The target was a VRR-NUC domain containing protein from an uncultured Caudovirales phage.

Target sequence: MTPEGLVKKTIKAMLSHHKVYYTMPLGAGFGVAGVPDFLCCVDGVFLAVEAKAGKGKTTALQDRQLAAIQAAGGHALVIREKNINELEEKLIWIKQNSTALRR

Starting binder sequence: MSEEEKELEAAFAKAAARVSKKSKAGLKKEIKALEESLRNAREIFKAGGFHPKSAKAWKMMYKIIYRFLIDVKKLLR

The two are predicted to dock like this:
């Protein structure tokens, strides 16, 4: 399993533990098109998660898609080995604040 | 067409060109994967109770995936 594959496996486990509806867009072209790895629904809030390993960088297109999601009212995270806990903190925060985020 | 739309279109063309190097069997596999992804996204939208802004953002991503599916299907002819 690649290092990024391990990050994705960890993200999947955490999303499942918190009972988050999510999908992973499949197909070799999605990374090039900038579509995030995970598209999640967290108490009615859209959260996009991009997995990276080591020194891997988001592409300019990935950054624009994440920014476009945020501009439209969704949320976005880039998750690496070092900040796995940030995903759990974000999930908890969204669930605690979902009514205020309805705006 | 905005600068952002032009860049997205170029990225789709580049992605399609990469996928076009696959065999016809490989292209059909990619199409099935994209169709499964779109089906899963529809089921989440139906079940998820998205807030209005989140629903808009979700539909935006759905449209991007759908557009890529159409581009890949054109490669199969």
């Amino acid at each position: 399993m690649t290092p990024e594959g391990l990050v994705k496996k960890t993200i999947k486990a955490m999303l499942s533990h918190h009972k988050v509806y999510y999908t992973m867009p499949l197909g070799a072209g999605f990374g090039v098109a900038g579509v995030p790895d995970f598209l999640c629904c967290v108490d009615g809030v859209f959260l996009a998660v991009e997995a990276k390993a080591g020194k891997g960088k988001t592409t300019a297109l990935q950054d624009r898609q994440l920014a476009a999601i945020q501009a439209a009212g969704g949320h976005a995270l880039v998750i690496r080995e070092k900040n796995i806990n940030e995903l759990e903190e974000k999930l908890i925060w969204i669930k605690q604040n979902s009514t205020a985020l309805r705006r | 067409m905005s600068e952002e739309e032009k860049e997205l279109e170029a990225a789709f063309a580049k992605a399609a060109a990469r996928v076009s190097k696959k065999s016809k069997a490989g292209l059909k596999k990619e199409i099935k994967a994209l169709e499964e992804s779109l089906r899963n996204a529809r089921e989440i939208f139906k079940a998820g109770g998205f807030h209005p802004k989140s629903a808009k953002a979700w539909k935006m991503m759905y449209k991007i995936i759908y557009r890529f599916l159409i581009d890949v299907k054109k490669l199969l002819r």

All structures and binding outcomes here were predicted from computer models of the complex, not measured.

The first trial made two substitutions in the binder, E7D and M61E, and ranked lower than the starting design. Glu7 had formed a salt bridge with target Arg64, and Met61 had rested against target Val35, Phe46 and Ile69. The variant could not be placed reliably on the target. A charge in that nonpolar patch was a plausible cause, although the shorter reach of Asp7 may also have mattered.

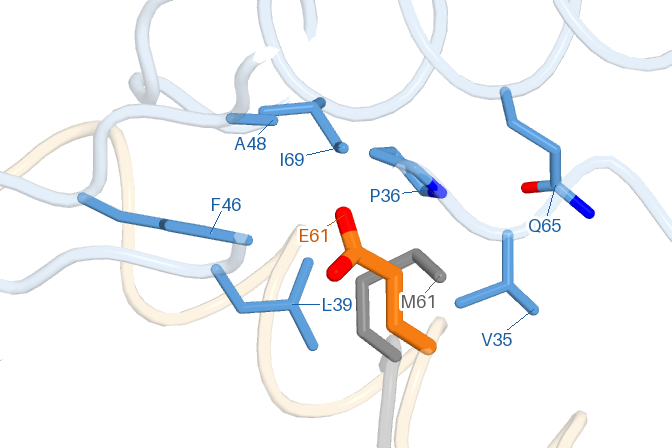
M61E, overlaid on the earlier design's pose, is shown near target Val35, Phe46 and Ile69, with the old side chain gray, the new one orange and target residues blue. These views use one predicted model apiece and draw its polar contacts as dashes; some don't hold up in repeat predictions, and the text doesn't count them.

With A15L and L34F, the second trial ranked lower than the running best. In the binder's first helix, position 15 exchanged target Gly29 and Val32 for Phe30. In its second helix, Phe34 kept leucine's contact with target Phe30 and added Pro25 and Leu26. Binder Phe12 lost target Ala33, however, so the extra bulk may have displaced neighboring packing.

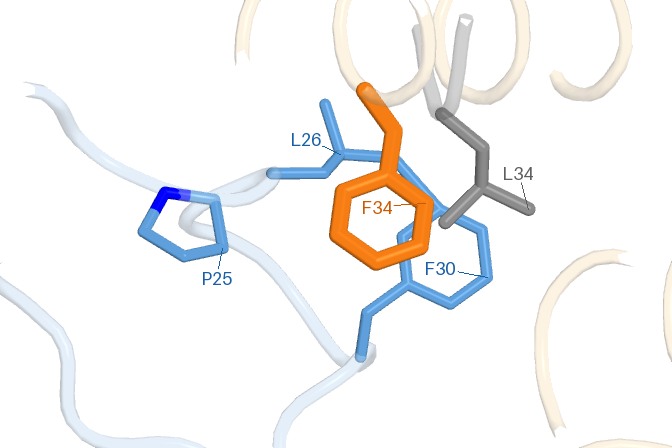
L34F is shown with target Pro25, Leu26 and Phe30.

The third trial combined K22I, H51L, K53E and W58F and ranked about level with the running best. Binder residue 22 had little contact in either form. Leu51 gave up histidine's hydrogen bonds to the backbone of target Asp43 and Ser98 but kept the backbone-to-backbone bond with Gly44. Glu53 lost lysine's contact with target Arg103, and Phe58 retained only Phe46 of tryptophan's partners. These losses were apparently affordable, or offset one another.

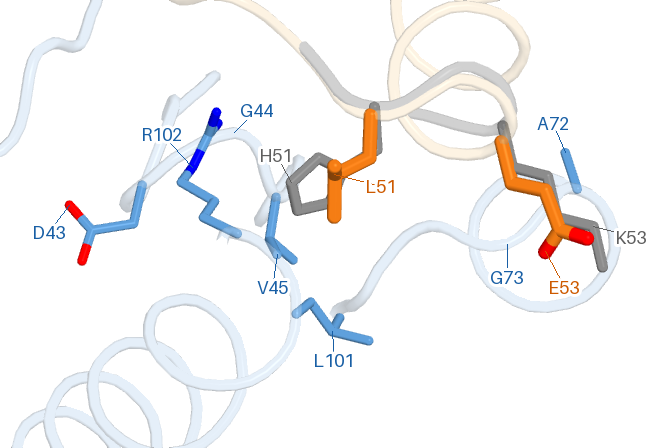
H51L and K53E are shown with target residues including Gly44, Gly73 and Leu101.

W58S, alone in the fourth trial, ranked lower. From the binder's third helix, Trp58 had covered target Leu39, Cys40 and Phe46, whereas serine reached only Phe46. Phenylalanine had kept that same partner without an overall penalty, which suggested that the amount of nonpolar bulk here mattered.

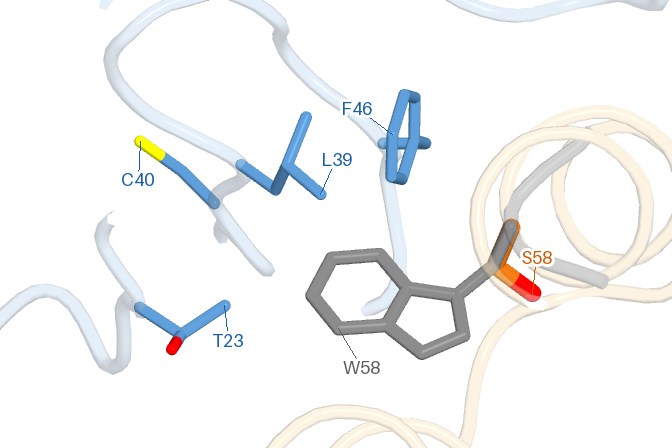
W58S is shown with target Thr23, Leu39, Cys40 and Phe46.

The fifth trial, S37T, ranked higher and became the running best. Binder Ser37 had touched target Pro25 and hydrogen-bonded to the backbone of Leu26. Threonine preserved both interactions and also reached target Phe30, while binder Glu30 gained a hydrogen bond to the backbone of target Gly29. The added methyl group probably improved the fit against this loop without sacrificing the hydroxyl.

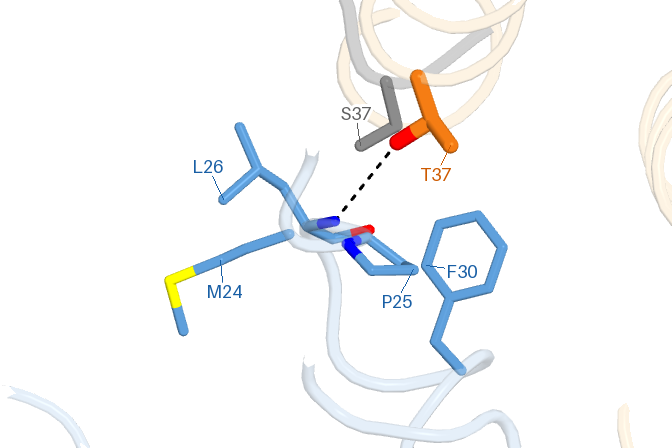
S37T is shown with target Met24, Pro25, Leu26 and Phe30.

A11Y, N40L, G49Y and F50R ranked much lower in the sixth trial, with no dependable binding arrangement. Binder Ala11 had lain against target Leu61, while Asn40 and Gly49 had only grazed target Thr23 and Gly44, respectively. Phe50, in the loop before the binder's third helix, had contacted target Cys41, Gly44, Val45 and Phe46. Arginine seemed ill suited to that nonpolar surface, but either new tyrosine could also have caused crowding.

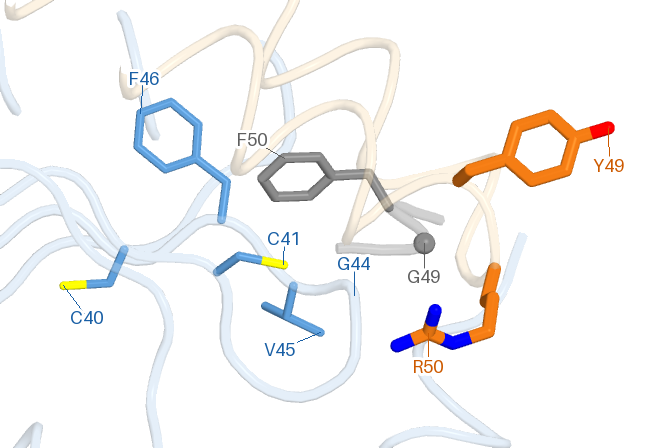
F50R and G49Y, overlaid on the earlier design's pose, are shown with target Cys40, Cys41, Gly44, Val45 and Phe46.

In the seventh trial, A15S left the ranking essentially unchanged and was not kept. Binder Ala15 had touched target Val32 and Ala33, and serine retained Val32. The site appeared to accept a small polar side chain without benefiting from it.

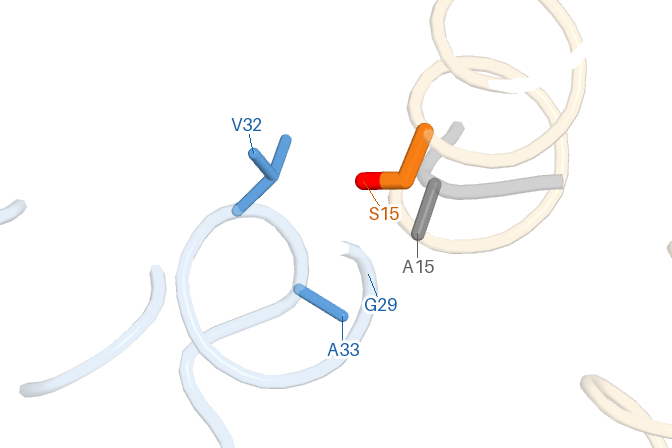
A15S is shown with target Gly29, Val32 and Ala33.

The eighth trial paired A11F with T37I and ranked much lower. No trustworthy complex emerged. Isoleucine removed the hydroxyl from binder position 37, which had hydrogen-bonded to the backbone of target Leu26, and phenylalanine put a ring where Ala11 had met target Leu61. Both variants with an aromatic residue at 11 had fared poorly, hinting at limited room, though neither isolated that change.

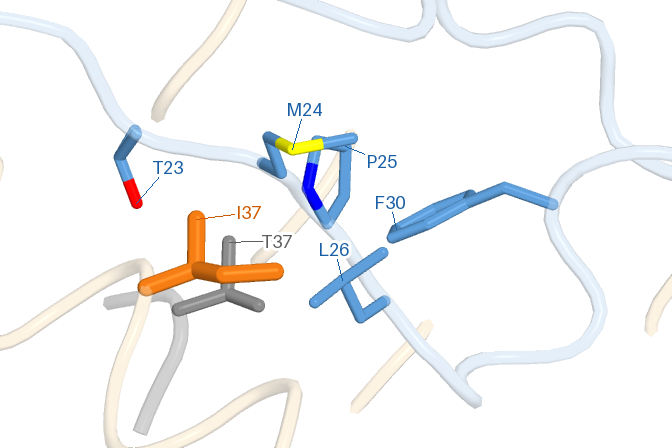
T37I is shown with target Thr23, Met24, Pro25, Leu26 and Phe30.

The ninth trial, M60L, M61Y and I65Y, also ranked much lower and gave no reliable placement. Along the binder's third helix, Met60 had contacted target Ala68, Ile69 and Ala72, Met61 had met Leu39 and Ile69, and Ile65 had met Phe30. Two rigid, hydroxyl-bearing rings may have been too much for spaces that had held aliphatic side chains.

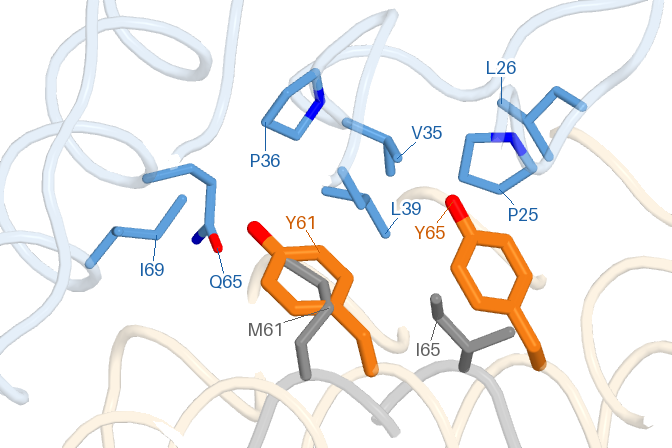
M61Y and I65Y are shown with target residues including Pro25, Leu39 and Ile69.

A much lower rank followed A33V, I44Y, A47F and M61S in the tenth trial, and the binding arrangement was again uncertain. Three substitutions enlarged side chains in the binder's second helix: Ala33 beside target Leu26, Ile44 across the strand from Tyr21 to Thr23, and Ala47 against Tyr21. The fourth shortened Met61, which had reached target Leu39 and Ile69. Crowding, lost nonpolar contact or both could have been responsible.

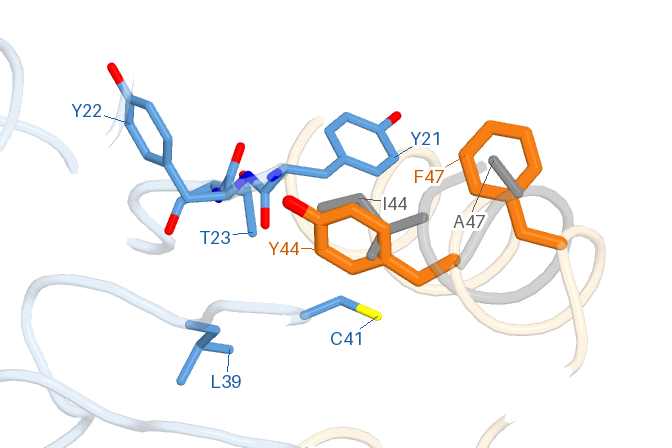
I44Y and A47F are shown with target Tyr21, Tyr22, Thr23, Leu39 and Cys41.

The eleventh trial introduced A15V, R18F, A33F and K53E and ranked lower. Binder positions 15 and 18 both lost target Val32, and Phe33 only brushed target Leu26, against which alanine had sat closely. Glu53 settled against target Gly73, but binder Thr37 lost target Phe30. Greater hydrophobicity had brought less contact at the first three sites, perhaps because the new shapes fitted the target's loop poorly.

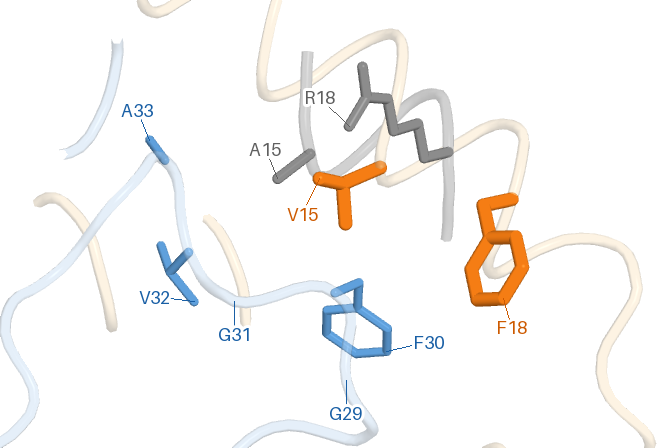
A15V and R18F are shown with the target segment from Gly29 to Ala33.

A33S and L34I ranked higher in the twelfth trial, and both were carried forward. Binder residue 33 traded its contact with target Leu26 for a glancing one with Gly27, while Ile34 touched target Phe30 as leucine had. The contacts did not explain the gain. Binder Thr37 even lost its hydrogen bond to target Leu26, so that bond was evidently not required here.

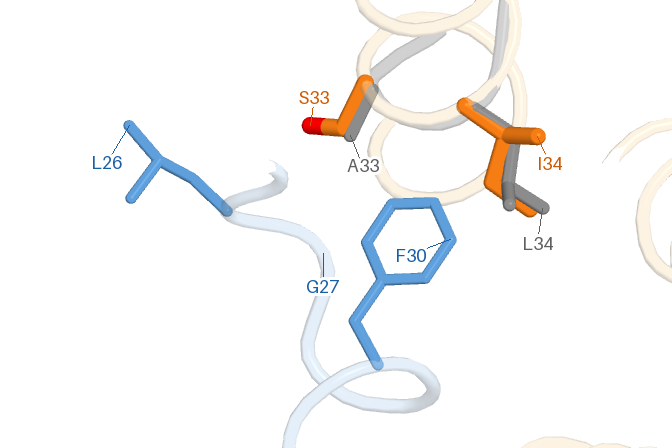
A33S and L34I are shown with target Leu26, Gly27 and Phe30.

In the thirteenth trial, E35N, I44A, K53G and W58F ranked much lower than the new running best. Binder residue 35 stayed clear of the target. Ala44 kept target Tyr21 but lost Tyr22 and Thr23, Gly53 lost Arg103, and Phe58 lost Leu39 while keeping Phe46. The binder's first helix also shed contacts with target Gln65 and Ala68. Since W58F had been tolerated in an earlier combination, suspicion fell more on the truncations at 44 and 53.

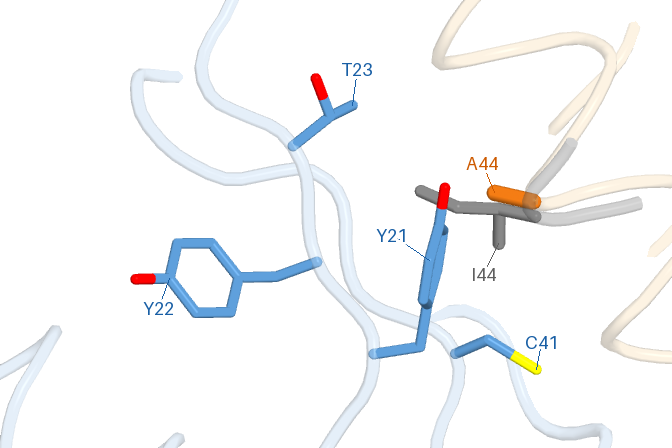
I44A is shown with target Tyr21, Tyr22, Thr23 and Cys41.

The fourteenth trial, with E7A, L8Y, I44H and K53L, ranked much lower and yielded no convincing complex. Binder Glu7 had been only lightly engaged with target Arg64, but Leu8 had lain against Gln65 and Ala68, and Lys53 against Arg103. Histidine placed a polar ring where Ile44 had covered target Tyr21 to Thr23. Every replacement of Ile44 had accompanied a large drop, suggesting that its aliphatic shape suited the strand, although other substitutions were always present.

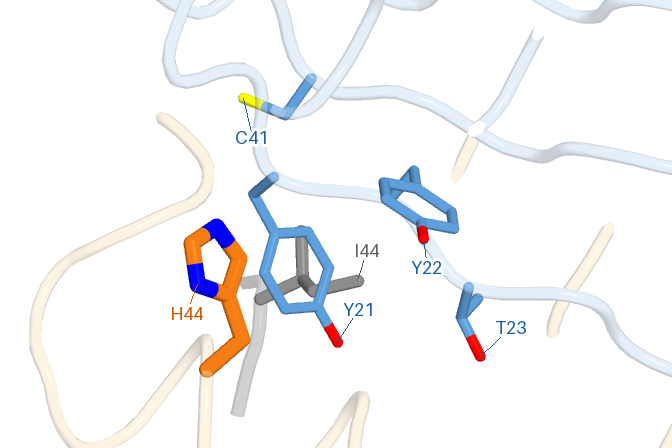
I44H is shown with target Tyr21, Tyr22, Thr23 and Cys41.

I34G, H51F and P52R made up the fifteenth trial, which ranked much lower. Binder Gly34 nearly lost target Phe30, and Arg52 lost proline's light contact with target Arg102 and Arg103. Phe51 added contacts with target Val45 and Leu101 but gave up hydrogen bonds to Asp43 and Arg102. Glycine may have weakened both the second helix and its packing, and removing proline may have unsettled the start of the third.

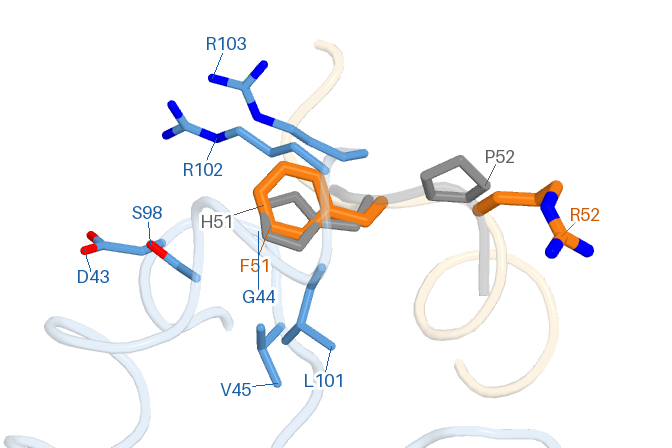
H51F and P52R are shown with target residues including Asp43, Gly44, Leu101, Arg102 and Arg103.

The sixteenth trial, H51G, M61L and I65T, ranked higher, and all three substitutions entered the running best. Binder Gly51 retained only the backbone-to-backbone hydrogen bond with target Gly44, so histidine's other interactions appeared dispensable. Binder residue 61 moved from target Ile69 to Leu39, and Thr65 kept isoleucine's contact with target Phe30. Unlike glutamate, tyrosine and serine, leucine preserved a medium-sized nonpolar side chain at 61, though no single substitution could be credited.

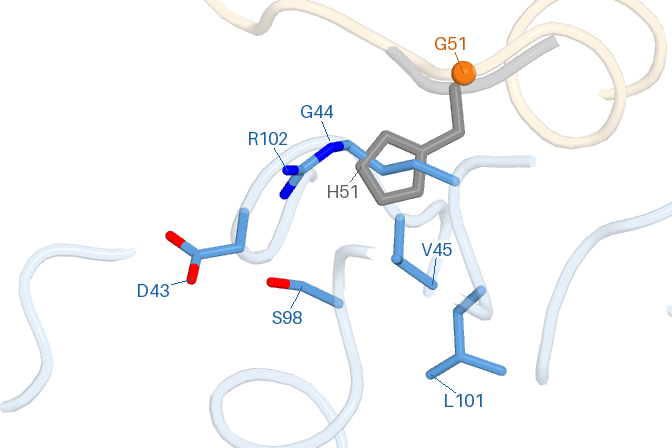
H51G is shown with target Asp43, Gly44, Val45, Ser98, Leu101 and Arg102.

In the seventeenth trial, M1Q, G48A, W58F and I64T ranked higher and were kept. Binder residue 1 made no lasting contact, and Thr64 merely skimmed target Gln65. Ala48 sat against target Tyr21 and Cys41, which glycine had only grazed, and Phe58 held both Leu39 and Phe46, as tryptophan had. The binder's first helix gained contacts with target Arg64 and Ala67 while losing others around Phe30. Alanine plausibly filled a small gap and steadied its helix, but its effect was not isolated.

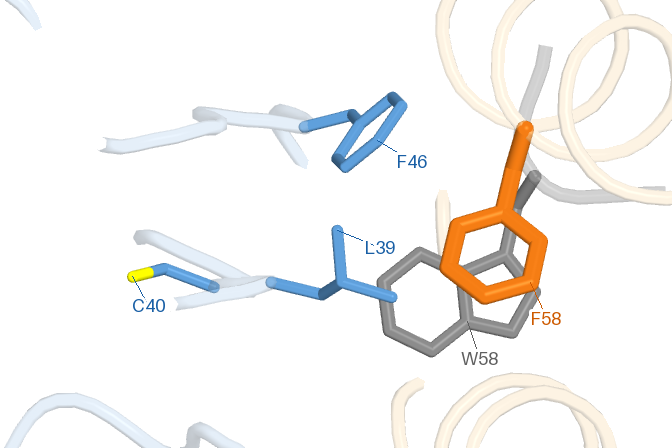
W58F is shown with target Leu39, Cys40 and Phe46.

This design was the overall best, ranking much higher than the start with a confidently predicted interface. It carried M1Q, A33S, L34I, S37T, G48A, H51G, W58F, M61L, I64T and I65T.

Final binder sequence: QSEEEKELEAAFAKAAARVSKKSKAGLKKEIKSIEETLRNAREIFKAAGFGPKSAKAFKMLYKTTYRFLIDVKKLLR

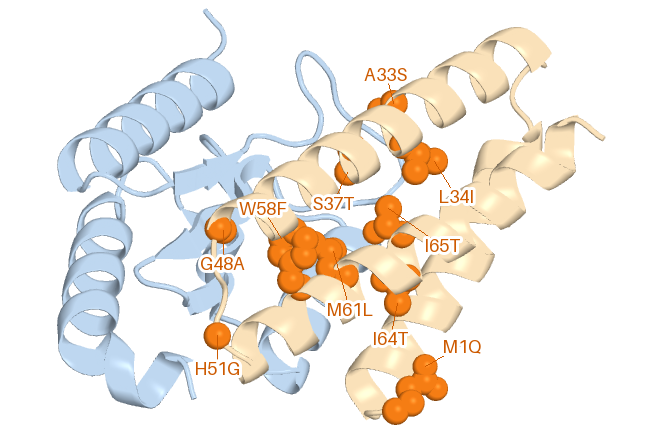
The whole final complex is shown with the target pale blue, the binder pale orange and the side chains that differ from the start as orange spheres.

For this target, the predictions favored closely fitted nonpolar side chains over its strands. Binder Phe50 and Phe58 supplied aromatic cover around target Phe46, and binder Leu61 met target Leu39. Binder Ile44 spanned target Tyr21 to Thr23, with small alanines at 47 and 48 beside it. Hydrogen bonds from binder Gly51 and Ser54 engaged the backbone of target Gly44 and Phe46.

At the target loop around Pro25, the favored binder residues were modest in size: serine at 33, isoleucine at 34 and threonine at 37, the only improvement demonstrated on its own. Against the target helix around Arg64, the final model used a salt bridge from binder Glu7 and nonpolar contacts from Leu8, Ala11, Phe12 and Met60.

The predictions disfavored serine at binder position 58. On the weaker evidence of combined substitutions, they also disfavored charge at 50 or 61, replacement of Ile44, glycine at 34, and aromatic rings at closely fitted positions such as 11, 33, 47, 61 and 65.